# Reshaping a minibinder against a sigma-70 region 2 protein

The starting design was a 66-residue minibinder with three helices, modelled against a largely helical surface of an RNA polymerase sigma-70 region 2 domain-containing protein from Micromonospora. All structures and binding effects described here were computed, and none was measured.

Target sequence: MPVSPVYVVPGPESANDLVKRVADRDRAAFGRLYRRLVRVVFIQVCEIVGRPSVAVAVTRAVFVEVWQLAPRCAVGQVDGLAWVAAIADRRAAERLREIDGPPRPSAPDTTSSSVAN

Starting binder sequence: LSSRYYKFKSKEDKRRVMENAFVSLVLEGALFDEEGRRKAERLRALIEEYKRQGREPTVEEVERVL

Computed backbone of the complex, before any changes:
Amino acid sequence: MPVSPVYVVPGPESANDLVKRVADRDRAAFGRLYRRLVRVVFIQVCEIVGRPSVAVAVTRAVFVEVWQLAPRCAVGQVDGLAWVAAIADRRAAERLREIDGPPRPSAPDTTSSSVAN
Amino acid sequence: LSSRYYKFKSKEDKRRVMENAFVSLVLEGALFDEEGRRKAERLRALIEEYKRQGREPTVEEVERVL
Repeated sequence: MPVSPVYVVPGPESANDLVKRVADRDRAAFGRLYRRLVRVVFIQVCEIVGRPSVAVAVTRAVFVEVWQLAPRCAVGQVDGLAWVAAIADRRAAERLREIDGPPRPSAPDTTSSSVAN
Repeated sequence: LSSRYYKFKSKEDKRRVMENAFVSLVLEGALFDEEGRRKAERLRALIEEYKRQGREPTVEEVERVL
């Protein structure tokens, strides 16, 4: 039994709350999540790929994936910020490999990565 | 690793390029909802005002529009 009533005040929603609402296809929640996280994601991606124009493209792909996968993410124990950050790390690393590595005939393509979309 | 080999001409050039790239991401937020559209229009107005003052907004100033 709560000792005091729940204090309901309009305030910033948590990243977890926003991801849950994005899972319910709430576009306004996605817009708020985007505005909250876009700076942090962009800086994180910039640190990995180096080129700002590439970082813009990767950042866009991160949020596309967030929108697409939020409904499948049964978010029970996943920290929404950590989840988005992991997507950013993975996509930036994949893009960096494409830029820095020479093409190989036997690259990971032959093993069907489980992280591929 | 290889991001350390990408070199800007100067620290100021790096910051300016990053700030301009970030502006494009903020403007793209207009696609998602009505609030994003209004914020993008405000950012465009802010950019025009700073242009008249002979400067560009910083990341912090852009972030305040968010």

The binder's first helix lay across a hydrophobic stretch of the target. Its Ala21, Phe22 and Leu25 gathered around target Phe42, its Phe32 rested against target Phe30, Gly31 and Tyr34, and its Glu28 formed a salt bridge with target Arg60. Further along the binder, Asp33 and Glu35 paired with target Arg35, and Glu63 with target Arg39.

Each variant carried one or two swaps and was compared with the template, the best design up to that point.

## Around the target's Arg35 and Arg39

In a word, the prediction for S2A/K39Y was worse. Binder position 2, in the opening loop, had no lasting contact with the target as either serine or alanine. In helix 2, Tyr39 lay against target Arg35, as Lys39 had. A flexible, charged side chain had become a rigid ring, but the contacts alone did not explain the loss.

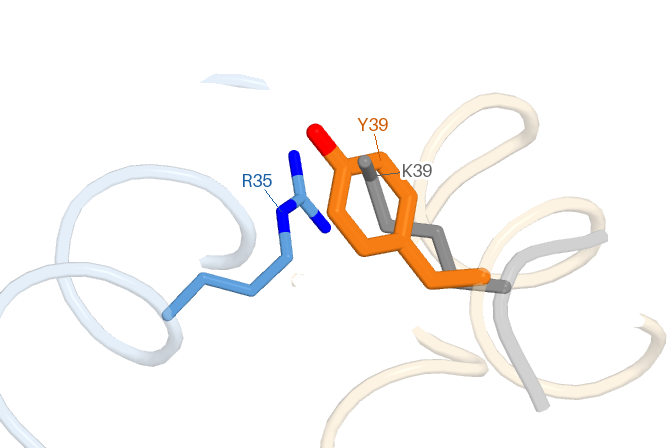
Binder swap K39Y beside target Arg35, with the old side chain in gray, the new one in orange and the target in blue. Each close-up shows one of several predicted models, with close polar atoms joined by dashes; the text counts only contacts that most of the models share.

The computed result for G29F/D33W was much weaker binding. Binder Gly29 had only grazed target Tyr34, while Asp33, in the loop after helix 1, had touched target Ala28 and paired with Arg35. The variant could not be placed reliably on the target. Crowding by the large rings and removal of the negative charge were both plausible causes.

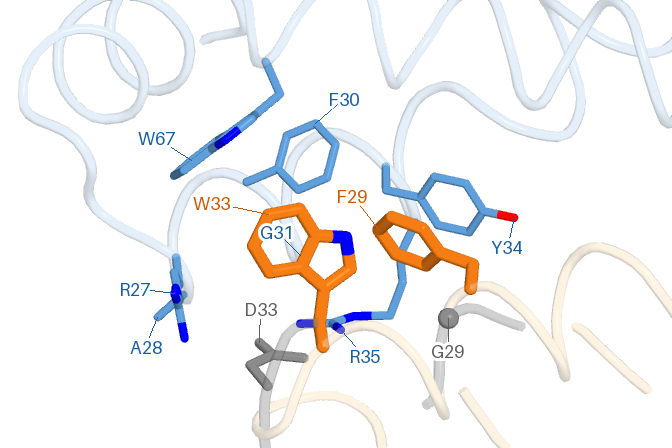
G29F/D33W laid onto the template's pose, near target Ala28, Gly31, Tyr34 and Arg35.

Applied to this binder, L25R/K39Y was predicted to be detrimental. Binder Leu25 had nestled among target Val38, Phe42, Val56 and Thr59, with a backbone hydrogen bond to Tyr34. Arginine in its place kept no stable contact, and the binder adopted a different pose, in which its Tyr39 touched and hydrogen-bonded to target Tyr34. A charge probably suited that mostly nonpolar pocket poorly, although K39Y may have shared the blame.

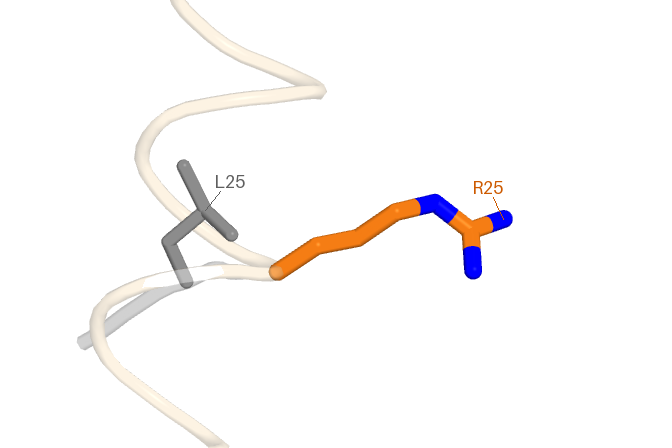
L25R, with the template laid onto the variant's pose.

What S2A alone produced in the model was essentially unaltered binding. Neither side chain engaged the target, and the swap was not kept. This result suggested that K39Y had caused the loss in the first variant.

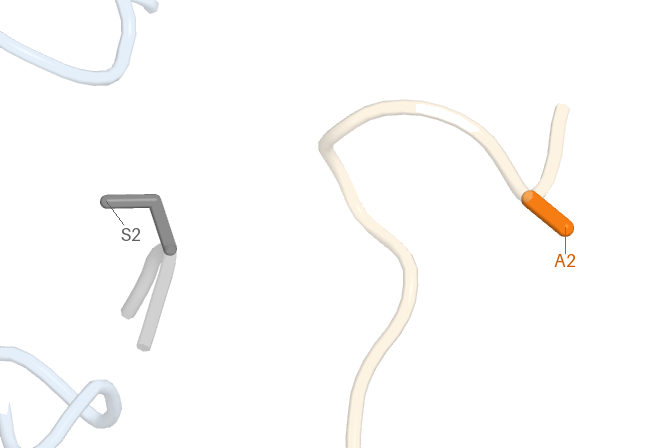
S2A, with the template superimposed on the variant's pose.

The predicted effect of V59N was strongly unfavorable. Binder Val59, in helix 3, had leaned on target Arg39, and with asparagine there no dependable pose emerged. Arginine has a hydrocarbon stem that can pack against valine, so a polar amide may have spoiled that contact or unsettled the binder's own helix packing.

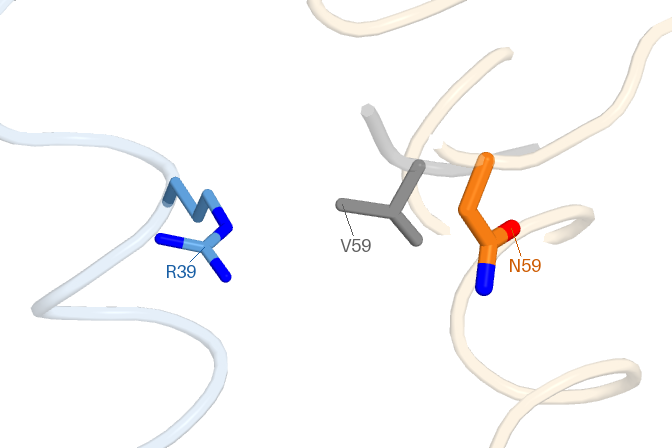
V59N laid onto the template's pose, beside target Arg39.

Summed up briefly, F8Y/D33F was predicted to be far worse. Binder Phe8 had rested on target Pro52, and Asp33 had supplied a salt bridge to target Arg35. The new complex was too uncertain for its contacts to be read. Loss of the aspartate was again a suspect, but the hydroxyl added at binder position 8 could not be cleared.

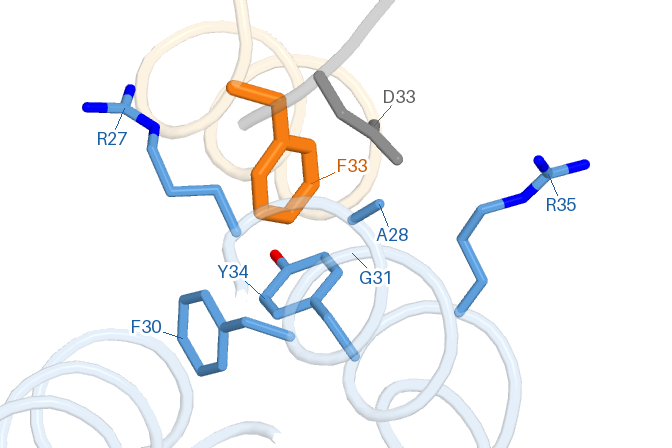
D33F near target Arg27, Ala28, Tyr34 and Arg35.

## The hydrophobic patch at target Phe42

Computation gave much weaker binding for A21I/D33L. Binder Ala21 had fitted against target Phe42 and Pro52, where a branched isoleucine may have been too bulky. Leucine at binder position 33 resembled aspartate in shape but could not pair with target Arg35. No trustworthy pose was found, and the two effects could not be separated.

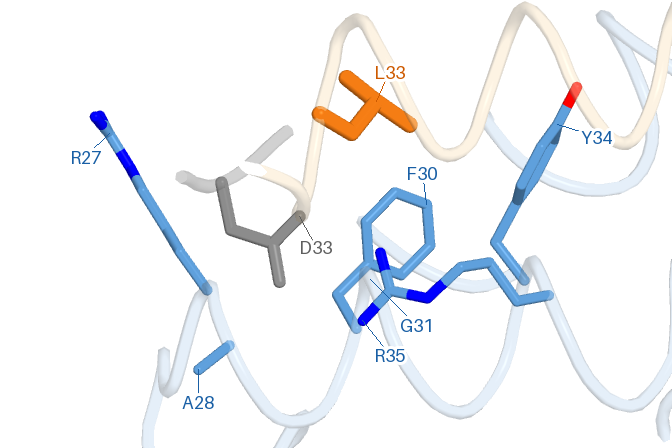
D33L laid onto the template's pose, near target Ala28, Gly31 and Arg35.

In this binder, L25V/E35D was predicted to be highly detrimental, and it left the pose unresolved. Both swaps preserved chemical character while shortening a side chain. Valine may have fallen short of the pocket that binder Leu25 filled, and aspartate may have missed the salt bridges that binder Glu35 made with target Arg32 and Arg35. Even conservative swaps can be costly where reach matters.

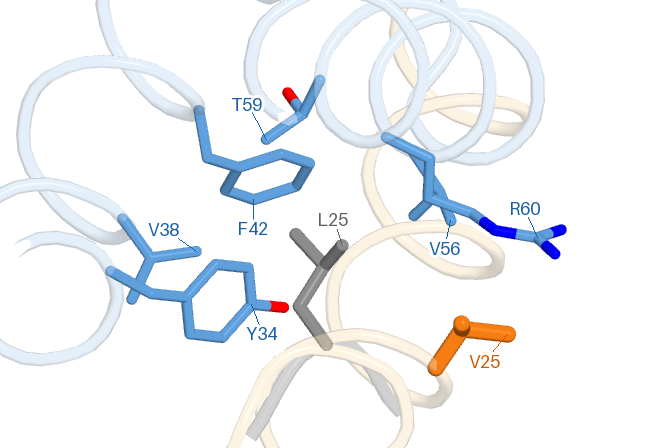
L25V laid onto the template's pose, among target Tyr34, Val38, Phe42, Val56 and Thr59.

What L25M/D33V produced was much weaker predicted binding, again without a convincing placement. Methionine kept binder position 25 hydrophobic for the pocket by target Val38 and Phe42, but was more flexible than leucine. Valine removed the binder's Asp33 salt bridge. Every variant lacking that aspartate had fared badly, which suggested that it mattered, though each had carried a second swap.

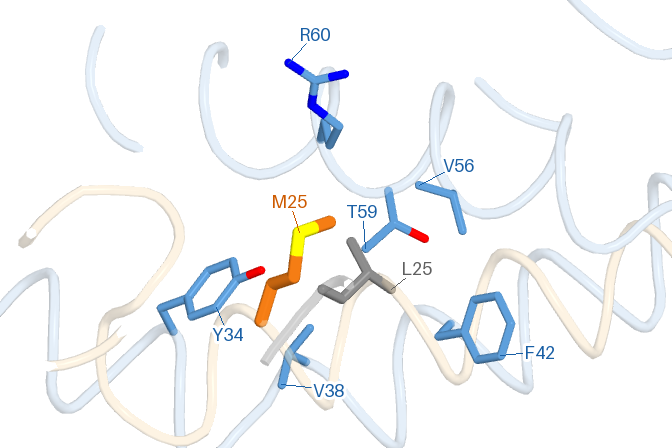
L25M laid onto the template's pose, among target Val38, Phe42, Val56 and Thr59.

## Beside the target's Tyr34 and Arg60

In a word, the prediction for E28F/Q53E was better. Binder Phe28 gave up the glutamate's salt bridge but still lay against target Arg60, and it also reached target Tyr34. An aromatic ring can pack well against both arginine and tyrosine, which may have outweighed the loss of an ion pair. Binder position 53 had no persistent contact before or after, although its new charge could have helped near this arginine-rich surface.

Elsewhere, binder Leu66 gained target Val38, while binder Ala21, Phe22 and Leu25 lost target Pro52, Val38 and Val56, respectively. This variant replaced the starting design as the template.

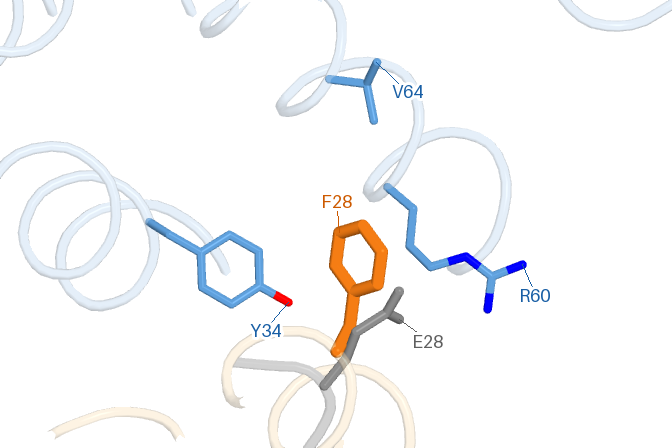
E28F with target Tyr34, Arg60 and Val64.

The computed outcome of G29Y/E35D was much weaker binding, with no reliable pose. In the template, binder Gly29 just brushed target Tyr34, and binder Glu35 formed a salt bridge with target Arg35. Tyrosine may have found no room, and the shorter acid may have paired less well.

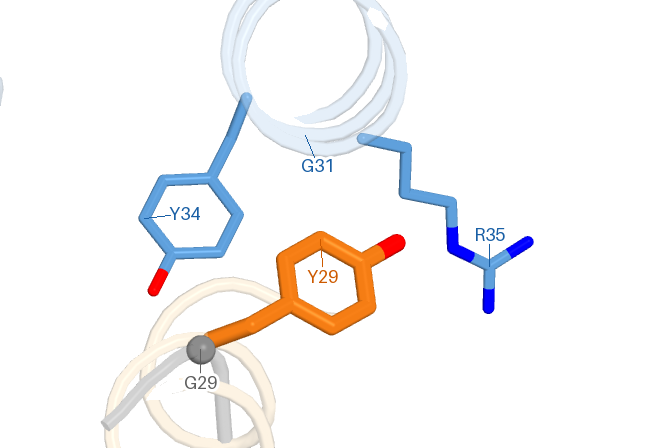
G29Y with target Gly31, Tyr34 and Arg35.

Applied alone, G29L was predicted to be severely detrimental. The binder again lacked a credible placement, and this time a single swap was responsible. Glycine's faint contact with target Tyr34 had perhaps marked a close approach between the helices, with little space for a side chain.

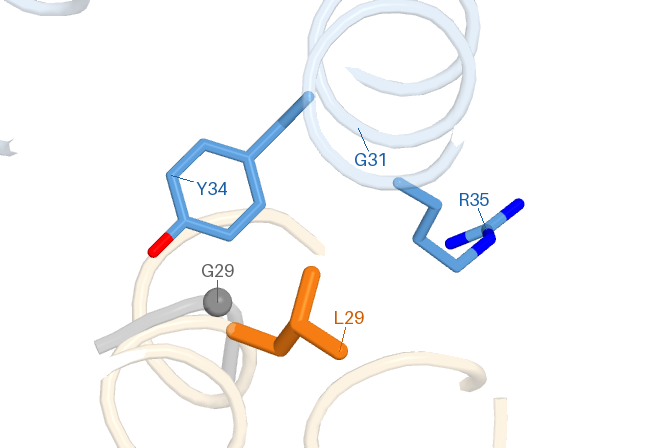
G29L with target Gly31, Tyr34 and Arg35.

## Along the binder's first helix and opening loop

What A21E/K39M produced in the model was weaker binding. The pose shifted, and binder residue 21 left target Phe42 for Pro52, Ser53 and Val56, while binder Met39 stayed against target Arg35. Binder Leu25 regained target Val56, but binder Tyr6 lost target Arg51 and Pro52, and binder Leu66 lost target Val38. A carboxylate beside the hydrophobic patch may have driven the movement, though the methionine's share was unknown.

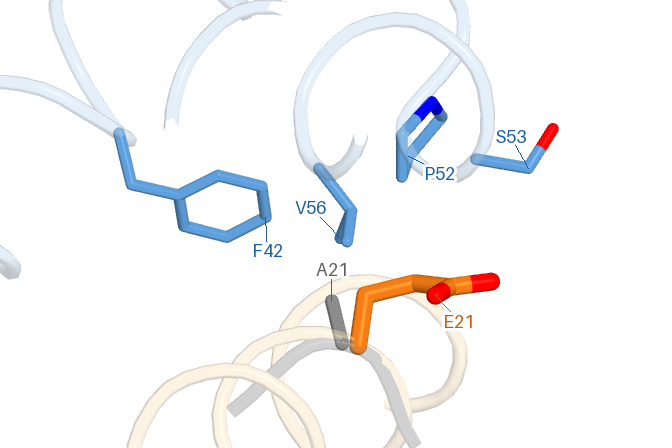
A21E with target Phe42, Pro52, Ser53 and Val56.

The predicted effect of V17F/F22Y was favorable. Binder Phe17 kept the valine's contact with target Pro52, offering a flat aromatic face of the kind proline often packs against. Binder Tyr22 stayed on target Phe42 but no longer touched Arg39, which gained a backbone hydrogen bond with binder Glu63. Binder Tyr6 lost target Pro52. Either swap could have supplied the improvement, and both passed into the template.

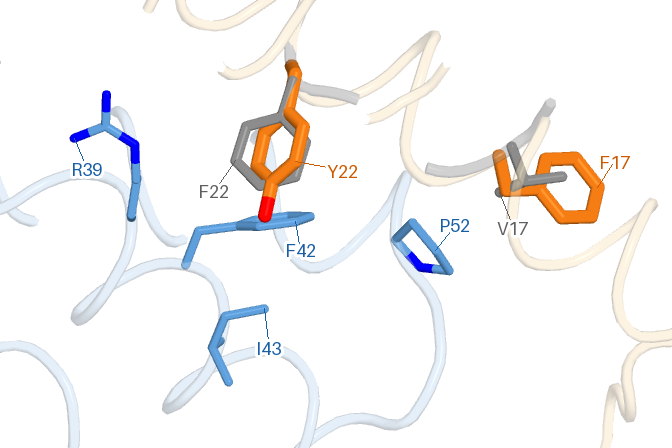
V17F/F22Y with target Arg39, Phe42, Ile43 and Pro52.

Put briefly, F28D/F32W was predicted to be far worse. Binder Asp28 restored a salt bridge to target Arg60 but gave up the ring's packing against that residue and Tyr34. Binder Trp32 retained target Phe30, Tyr34 and a backbone hydrogen bond to Arg27, while losing Gly31. Further away, binder Tyr22 moved from target Phe42 to Arg39, binder Glu63 lost its backbone hydrogen bond, and binder Leu66 left target Val38. The recovered ion pair apparently could not offset these changes.

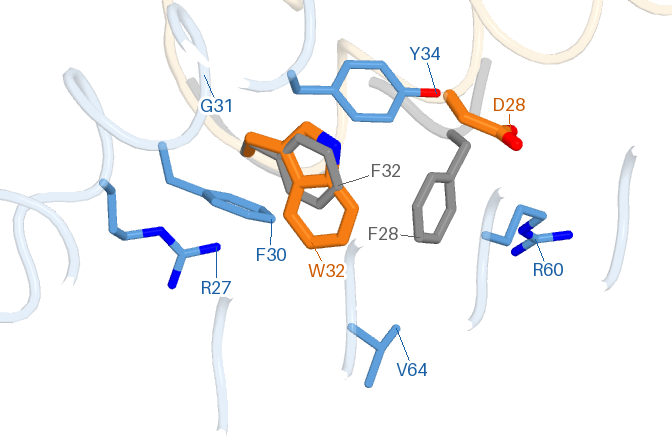
F28D/F32W with target Arg27, Phe30, Gly31, Tyr34 and Arg60.

Computation showed about the same binding for Y5F. Binder Tyr5, in the opening loop, had no regular partner, whereas phenylalanine touched target Gly50. Meanwhile binder Met18 lost a contact with target Pro52. The exchange brought no clear advantage, and the template stayed as it was.

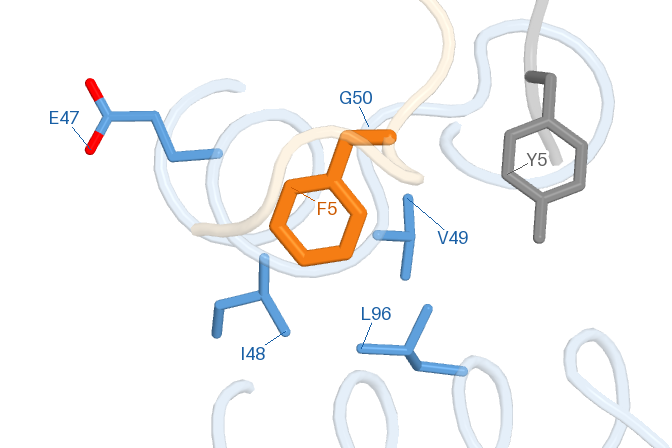
Y5F near target Glu47, Ile48, Val49 and Gly50, with the template laid onto the variant's pose.

Applied to the template, E19Y was predicted to be beneficial. Neither glutamate nor tyrosine at this helix 1 position held a contact with the target, so direct interactions did not explain the gain. Nearby, binder Phe17 acquired target Phe42, and binder Met18 lost target Pro52. The swap may have subtly altered how the helix sat, and it was carried forward.

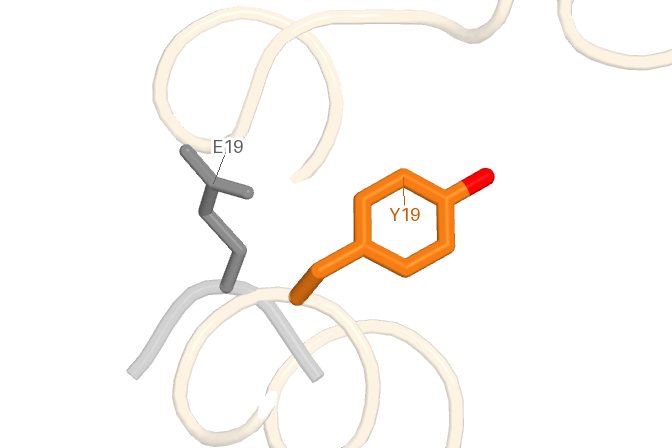
E19Y on the binder.

What L1M/F28A produced was much weaker predicted binding. Binder residue 1 remained without a settled contact, while Ala28 could scarcely reach target Tyr34 and Arg60, which the phenylalanine had covered. The pose shifted: binder Tyr22 traded target Phe42 for Arg39, binder Leu25 picked up target Val56, binder Glu63 lost its backbone hydrogen bond, and binder Leu66 lost target Val38. Removal of the ring was the likelier cause, although it was not tested alone.

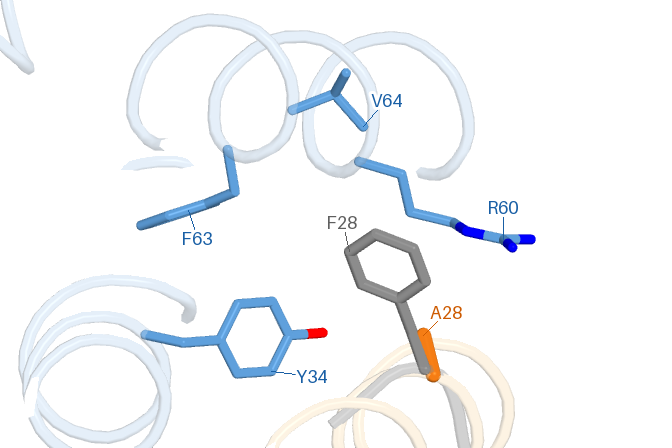
F28A with target Tyr34, Arg60, Phe63 and Val64.

The modelled effect of G29T was strongly unfavorable. Where glycine had hardly met target Tyr34, binder Thr29 pressed against Tyr34 and Arg35 and hydrogen-bonded to the latter. Binder Tyr22, however, lost target Phe42. As with the larger replacements, a side chain here probably interfered with the seating of the helix, and new local contacts did not compensate.

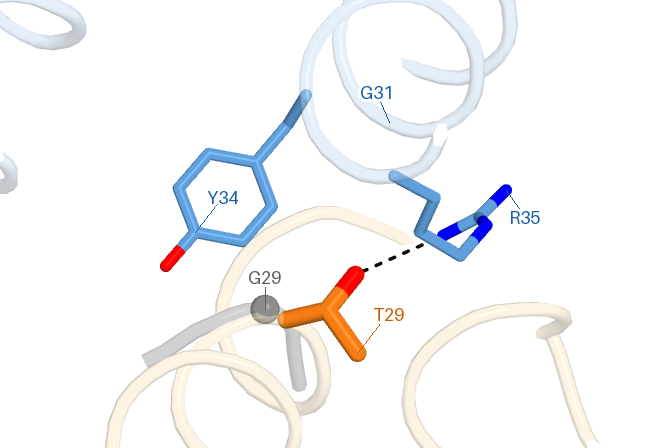
G29T with target Gly31, Tyr34 and Arg35.

## The interface as a whole

The best design carried V17F/E19Y/F22Y/E28F/Q53E. It was predicted to bind far better than the starting design, and its interface was modelled with confidence.

Final binder sequence: LSSRYYKFKSKEDKRRFMYNAYVSLVLFGALFDEEGRRKAERLRALIEEYKREGREPTVEEVERVL

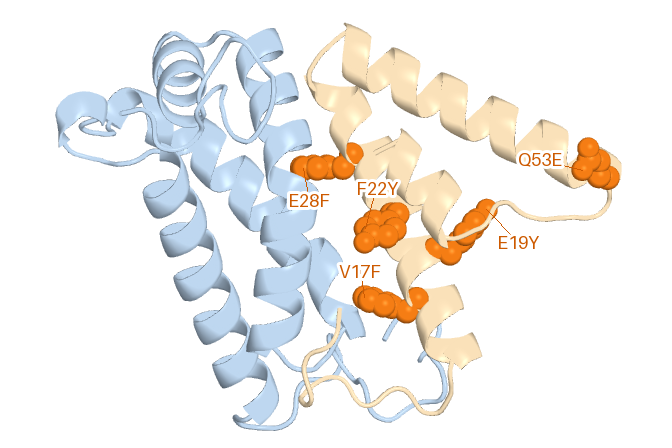
The final complex, with the target in pale blue, the binder in pale orange and the side chains that differ from the start as orange spheres.

Against this target, the predictions favored a hydrophobic, aromatic-rich face on the binder's first helix. Binder Phe17, Met18, Ala21, Tyr22 and Leu25 surrounded target Phe42, with Phe17 also covering target Cys46 and Pro52. Binder Phe28 spanned target Tyr34 and Arg60, and binder Phe32 lay over target Phe30, Gly31 and Tyr34. The preferred designs kept alanine at binder position 21, leucine at 25, a ring at 28 and glycine at 29, with Tyr19 apparently helping indirectly.

Around that face, the predictions favored acidic binder residues, with Asp33 and Glu35 by target Arg35 and Glu63 by target Arg39, supported by packing from binder Lys39 and Val59. The clearest things to avoid were a side chain as large as threonine or leucine at binder position 29 and asparagine at 59. Paired swaps also argued, less directly, against removing the binder's Asp33, shortening its Glu35, replacing its Leu25, placing bulk or charge at its position 21, or giving up its ring at 28.